The target is ribosomal protein L35a from Hamiltosporidium, a component of the large ribosomal subunit.

Target sequence: MQAVTREYDALHRTCVPATFFSYKRSLRKIYPKYALLRLPCVNTREQASKYVGHAVVSMCKGIENKGRISKVHGNSGVVVCRFKKNLAPRDIGSEVFVRLYKVEENEVFND

Its site combines nonpolar side chains with polar groups and exposed backbone, spread over helices, strands and loops. The binder is a helical minibinder of 70 residues.

Starting design: SAEAERIRAQFRELTRRLRQARSPQQVHRVMQEFQALALSLSNEMFRLVEPNIAEFMRLWWAYLERQRSQ

Co-folded model of the target and the binder:
Amino acid sequence: MQAVTREYDALHRTCVPATFFSYKRSLRKIYPKYALLRLPCVNTREQASKYVGHAVVSMCKGIENKGRISKVHGNSGVVVCRFKKNLAPRDIGSEVFVRLYKVEENEVFND
Amino acid sequence: SAEAERIRAQFRELTRRLRQARSPQQVHRVMQEFQALALSLSNEMFRLVEPNIAEFMRLWWAYLERQRSQ
Repeated sequence: MQAVTREYDALHRTCVPATFFSYKRSLRKIYPKYALLRLPCVNTREQASKYVGHAVVSMCKGIENKGRISKVHGNSGVVVCRFKKNLAPRDIGSEVFVRLYKVEENEVFND
Repeated sequence: SAEAERIRAQFRELTRRLRQARSPQQVHRVMQEFQALALSLSNEMFRLVEPNIAEFMRLWWAYLERQRSQ
């Protein structure tokens, strides 16, 4: 019956955990649309670049929120991720799930 | 196909290495190698080897849960 639930379980088993630790920032402005993620065991820009284009799922508050990694941030393995719904400040420090396979941008942002 | 079975064998070896790892450095190295391999796959190949990827990820999530409970 719940094909979506079954697919979510499979995707969860093929996702790595990442940490949402900050929003993208400039000197005087915070950009809540762009989340910074720390990826597990990723320490270089080259390693992080392999994740660009991958889907991310946040389950903060138990509500599924889809996102996609758009680019690398800095040289220490951090990536920028854009979510359909901005993550809340309360969610800083929480985990998100990064899919190991690629999806099209419209698959994430266009229902 | 022969290529898919070769890749499955690589994931099986990574899974064995994760089970045998005795230090955080060994775990870190195996996880890095796993990511490099998994992220190199086309989506078609990913589907063919998905059970092997999922088995590794199960162990990875179990490791993380043990770390959080300490």

The binder's second helix lies against the target's Pro40, Cys41, Tyr51 and Leu100. Its third helix covers the target's stretch from His12 to Pro17 and also reaches Glu95, Phe97 and Leu100 to Lys102. All structures and effects described here are computed, not measured, with each outcome drawn from a comparison of predicted interfaces. Every mutation is made in the binder, on the best design so far.

Does L39M hurt predicted binding? Yes, it does. In the second helix, methionine meets the same target residues as leucine: Lys50, Tyr51, His54 and Leu100. Elsewhere, however, the binder's Gln35 stops packing on the target's Tyr51, and its Met57 leaves Leu100. The longer, more flexible side chain may seat the helix less well than branched leucine does.

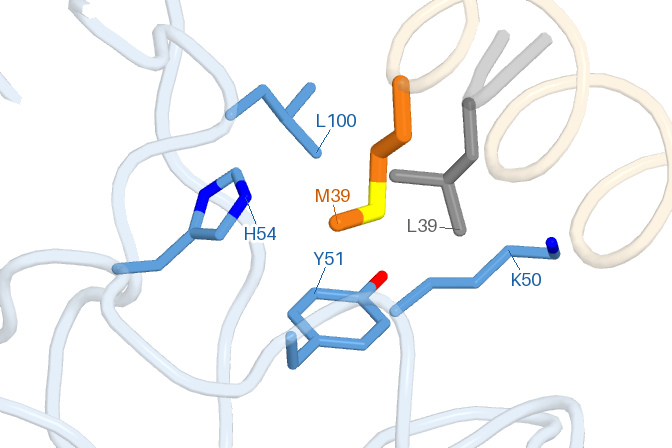
L39M beside the target's Lys50, Tyr51, His54 and Leu100, with the old side chain gray, the new one orange and target residues blue. In every panel, a dashed line is a polar contact in that particular model; only those that persist from model to model count as bonds in the text.

Is the Q32L design a poorer binder than the starting design? No, it is predicted to be about equivalent. Gln32, in the second helix, rests on the target's Cys41 and hydrogen bonds to its backbone. Leucine gives up that bond but lies against the target's Cys41, Val42 and Gln47, so broader packing plausibly compensates. Glutamine stays.

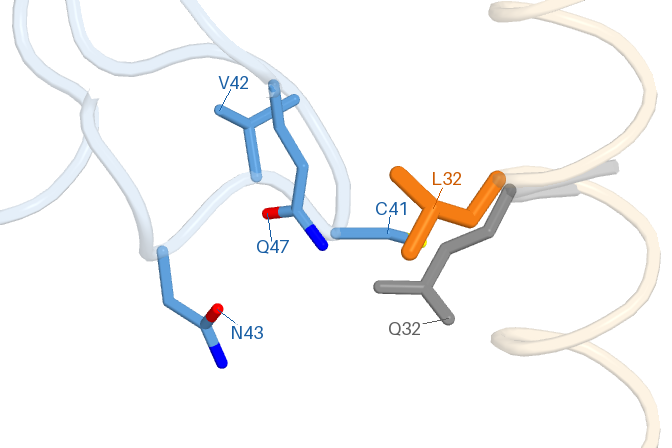
Q32L with the target's Cys41, Val42, Asn43 and Gln47.

Is Q35H/R68Y worth synthesizing for tighter binding? No, it is expected to bind far worse, and the complex cannot be modelled reliably. The binder's Gln35 had hydrogen bonded to the target's Tyr51 and Pro40 backbone, while Arg68, late in the third helix, formed a salt bridge with the target's Glu95. Histidine has a different reach and tyrosine lacks the positive charge, so either could be responsible.

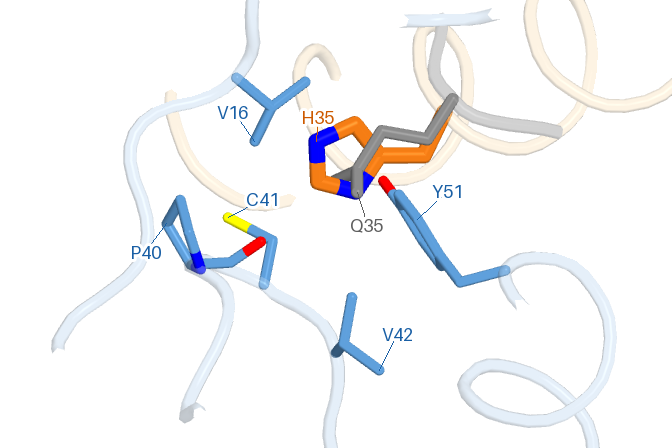
Q35H near the target's Pro40, Cys41 and Tyr51.

Does F34S/A54L hurt modelled binding? Yes, severely, leaving no dependable bound arrangement. Phe34 in the second helix had covered the target's Leu100, and Ala54 in the third sat against its Arg13. Serine removes a large hydrophobic surface and leucine adds bulk where a methyl group sufficed, but their effects cannot be separated.

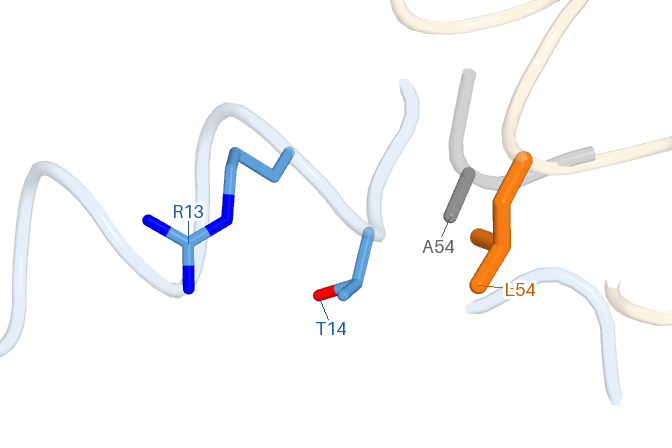
A54L beside the target's Arg13 and Thr14.

Is the L39Y design predicted to be a poorer binder than the starting design? Yes, far poorer. Leucine fitted among the target's Lys50, Tyr51, His54 and Leu100, whereas with tyrosine no convincing complex emerges. A rigid ring with a polar tip is probably too much for this spot, which also disfavors methionine.

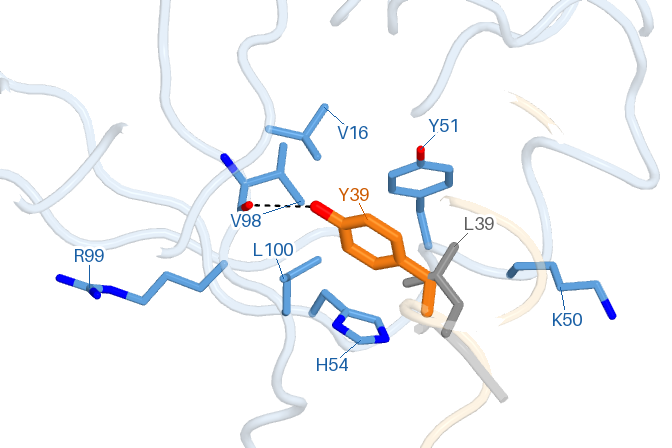
L39Y among the target's Lys50, Tyr51, His54 and Leu100.

Is E50L/A62R worth making? Yes, probably, since predicted binding improves. Both positions lie in the third helix. Glu50 rested against the target's Thr14, which leucine only grazes, and the binder's Phe46 also loses its contact with Thr14 in this model. Position 62 makes no consistent target contact before or after. The contacts do not explain the gain, and neither mutation can be credited alone. Both carry forward in the new best design so far.

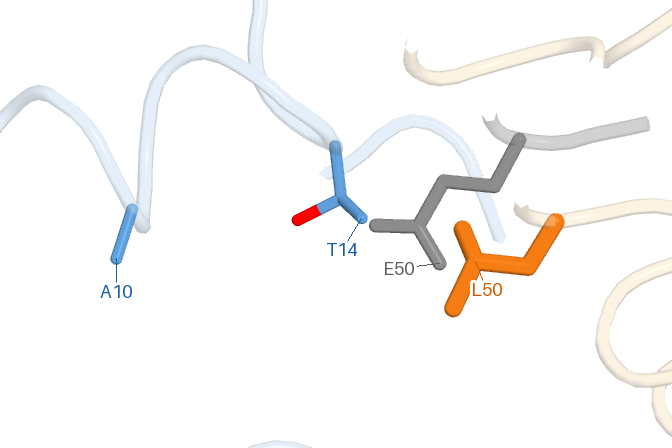
E50L near the target's Ala10 and Thr14.

Does W61Y hurt predicted binding? No, it helps. Like tryptophan, tyrosine at this third-helix position packs against the target's His12, Pro17 and Phe97 and hydrogen bonds to the Cys15 backbone, although the binder's Leu64 loses touch with Pro17. The smaller ring may do the same job with a better fit, but no added contact accounts for the gain. Tyr61 is carried forward alongside Leu50 and Arg62.

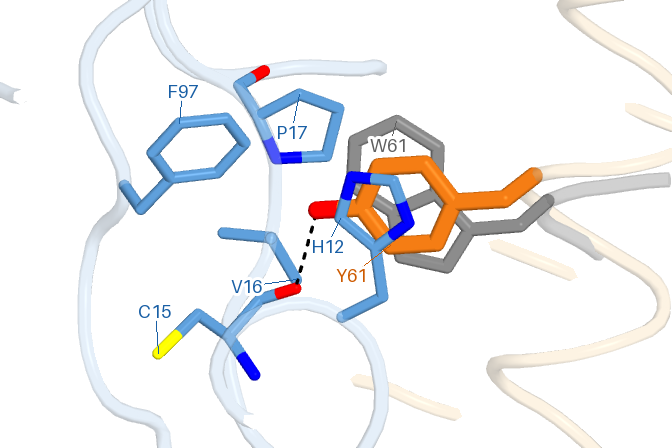
W61Y with the target's His12, Cys15, Pro17 and Phe97.

Is L39Y, now made on this updated design, a poorer binder than the best so far? Yes, by a wide margin in the prediction. Leucine's packing against the target's Lys50, Tyr51 and Leu100 again gives way to a complex that cannot be placed reliably. The changes in the third helix apparently make no room for the ring.

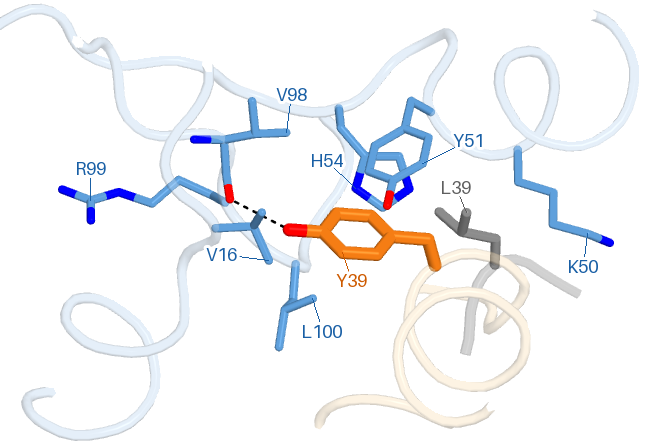
L39Y beside the target's Lys50, Tyr51 and Leu100.

Would F34W be worth synthesizing? No, it probably binds much worse according to the model. Tryptophan keeps phenylalanine's contact with the target's Leu100 and adds Val16. However, the binder's Leu39 loses Leu100, Ala54 loses Arg13 and Met57 loses Val16. New contacts with the target's His54 and His12 backbone do not make up for this, suggesting that the larger ring displaces its neighbors.

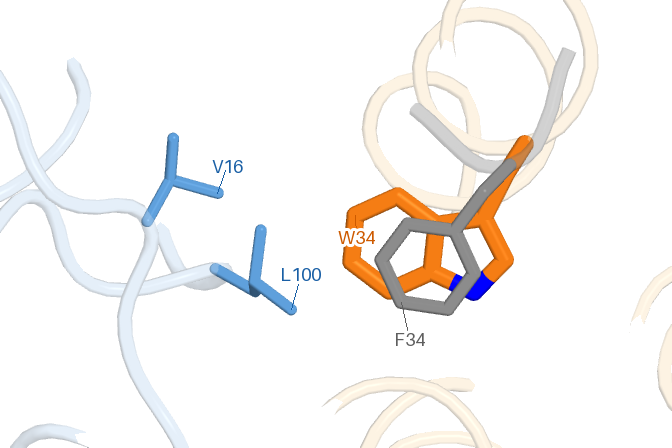
F34W against the target's Val16 and Leu100.

Does F34I/Q35M weaken predicted binding? Yes, greatly. Isoleucine fails to hold the target's Leu100 as phenylalanine did. Methionine leans on the target's Val16 but lacks glutamine's hydrogen bonds to Pro40 and Tyr51, and contacts shift along both helices. Hydrophobic character alone seems insufficient here, though the share of each mutation is unknown.

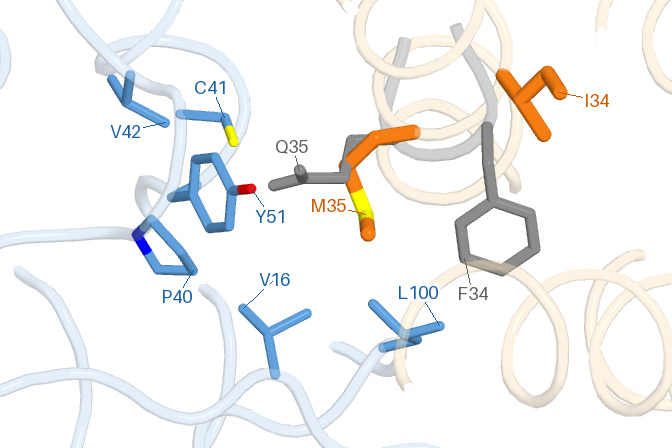
F34I/Q35M with the target's Val16, Pro40, Tyr51 and Leu100.

Is the H28R design a poorer binder than the best so far? No, the two are computed to be about equal. Arginine, early in the second helix, lies on the target's Cys41 just as histidine did. The binder's Met57 gains the target's Leu100 while Trp60 loses Val16. This contact does not appear to need a ring, but with no gain, histidine stays.

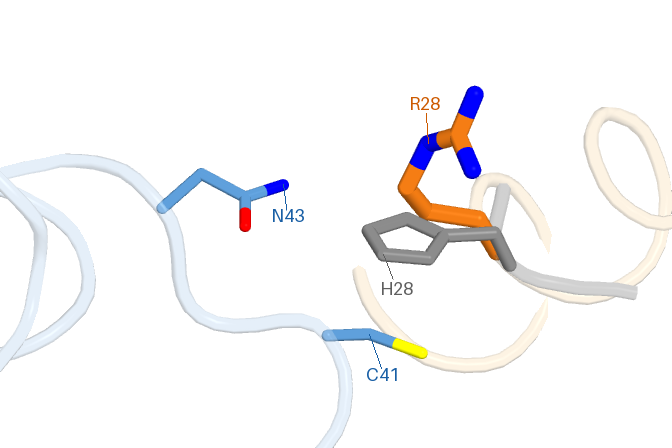
H28R next to the target's Cys41 and Asn43.

Is H28D/L48R worth making for tighter binding? No, it is expected to bind worse. Aspartate still touches the target's Cys41, and position 48 in the third helix has no lasting target contact as leucine or arginine. The only notable change is added packing of the binder's Asn43 on the target's Tyr101, so the contacts leave the decline unexplained.

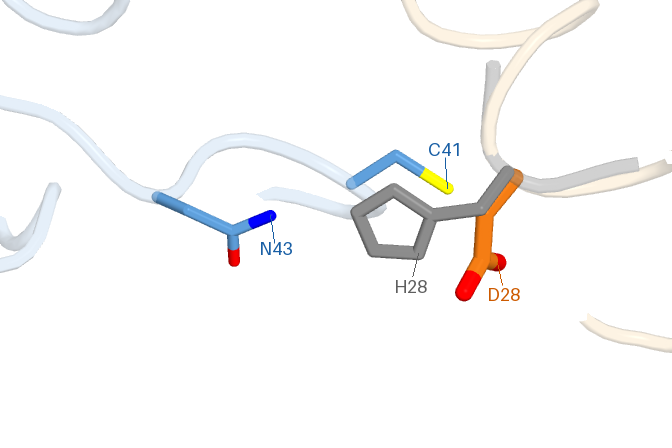
H28D next to the target's Cys41 and Asn43.

Does A54D/M57L hurt modelled binding? No, it is essentially unchanged. Aspartate keeps alanine's contact with the target's Arg13 and adds a salt bridge to it. One turn along the third helix, leucine trades methionine's contacts with the target's Arg13 and Val16 for Thr14 and Leu100. The changes may offset each other or both be neutral, and neither is kept.

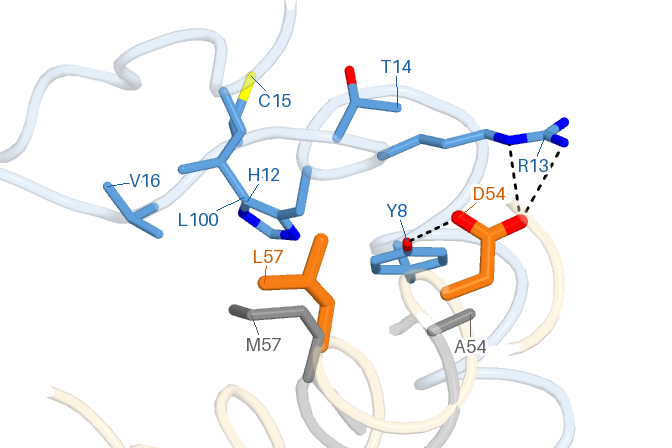
A54D/M57L with the target's Arg13, Thr14, Val16 and Leu100.

Is the L39W/M57Y design predicted to be a poorer binder than the best so far? Yes, much poorer, with no trustworthy bound structure. Large rings replace Leu39, which met the target's Lys50, Tyr51 and Leu100, and Met57, which met its Arg13 and Val16. The tyrosine results make crowding at position 39 a likely cause, but Tyr57 may contribute too.

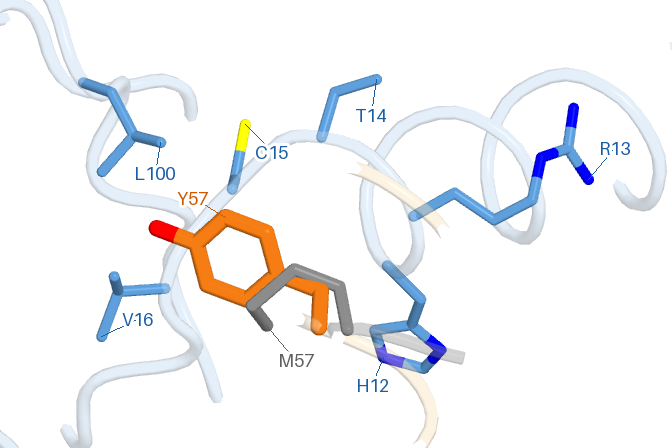
M57Y near the target's Arg13, Val16 and Leu100.

Is Q32M/Q35L worth synthesizing? No, its predicted binding is far worse. Methionine stays on the target's Cys41 without the backbone hydrogen bond. Leucine loses the bonds to the target's Pro40 and Tyr51 and only brushes the surrounding residues. Since Q32L shed the Cys41 bond at little cost, position 35 is the likelier cause, although it is not isolated here.

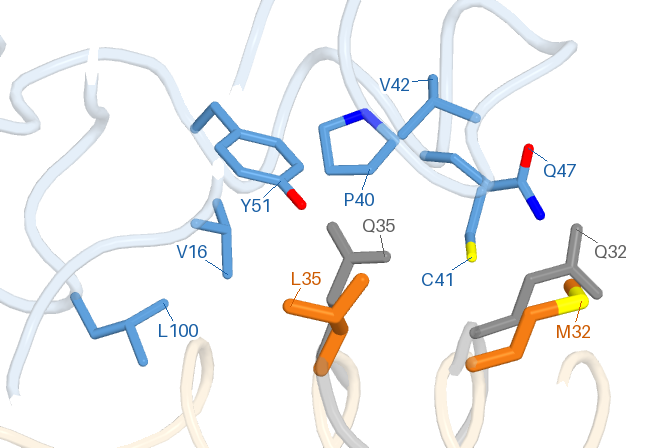
Q32M/Q35L with the target's Pro40, Cys41 and Tyr51.

Does F34P/F46K hurt predicted binding? Yes, drastically, and the binder finds no reliable placement. Both phenylalanines had covered the target's Leu100, with Phe46 in the third helix also meeting Thr14 and Tyr101. Proline tends to break a helix, and lysine brings charge to a largely nonpolar patch, so either could be damaging.

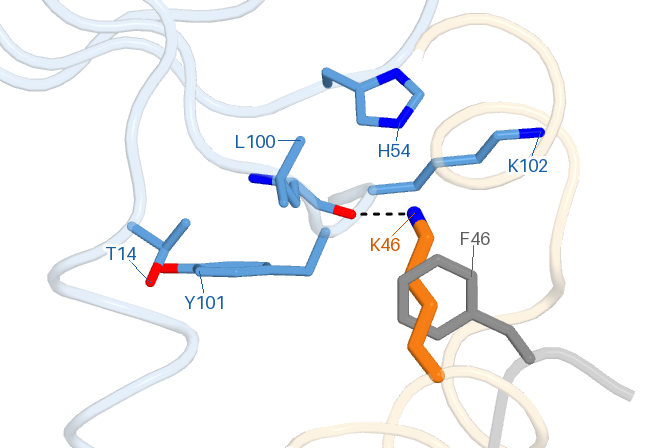
F46K beside the target's Thr14, Leu100 and Tyr101.

Is the I53N design a poorer binder than the best so far? Yes, it is predicted to be far poorer. Ile53, in the third helix, only skims the target's Arg13 and Leu100, and asparagine retains just the faint Arg13 contact. The binder's Leu39 also loses Leu100, while other contacts form elsewhere. So large an effect suggests that isoleucine supports the binder's own hydrophobic packing, a role polar asparagine would fill badly.

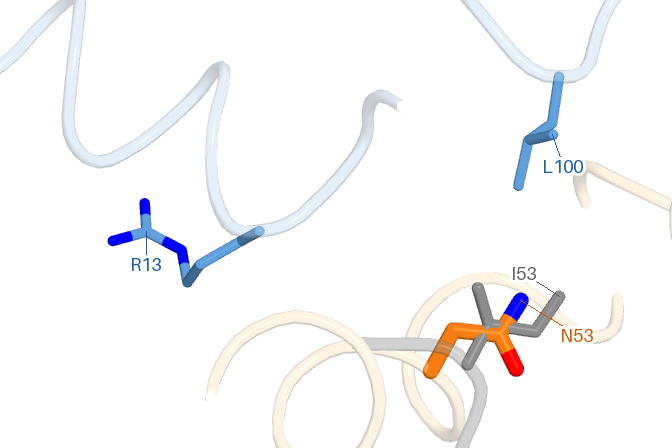
I53N near the target's Arg13 and Leu100.

The best design overall is E50L/W61Y/A62R, which has a confidently modelled interface and is predicted to bind far better than the starting design.

Final design: SAEAERIRAQFRELTRRLRQARSPQQVHRVMQEFQALALSLSNEMFRLVLPNIAEFMRLWYRYLERQRSQ

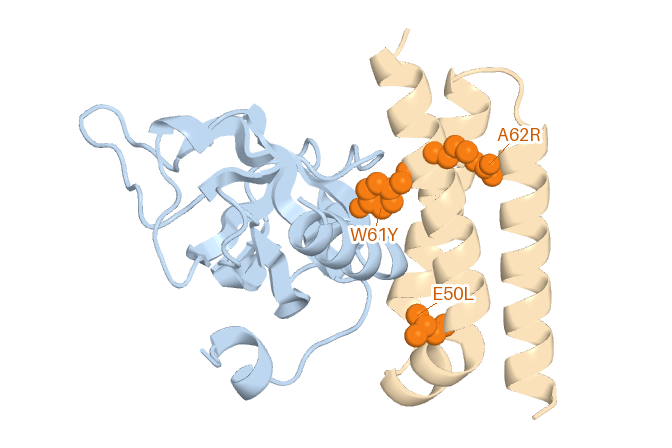
The whole final complex, with the target pale blue, the binder pale orange and the side chains that differ from the start shown as orange spheres.

The predictions favor a closely fitted hydrophobic cover for the target's Leu100, supplied by the binder's Phe34, Ala38, Leu39 and Phe46, with nonpolar Ile53 nearby. They favor glutamine at binder position 35 for hydrogen bonds to the target's Pro40 and Tyr51, although it was only changed in pairs. At binder position 61 they prefer tyrosine to tryptophan for packing on the target's His12, Pro17 and Phe97 while bonding to the Cys15 backbone. Leu50 and Arg62 are favored as a pair, for unclear reasons, and the binder keeps Arg68 opposite the target's Glu95.

There is some predicted latitude in the binder, which accepts Arg28, Leu32, or Asp54 together with Leu57 without benefit. The models argue against methionine or aromatic rings at position 39, tryptophan at 34 and asparagine at 53, and every design that replaces Phe34 or Gln35 fares far worse. On this target, they reward the fit of a side chain more than added bulk.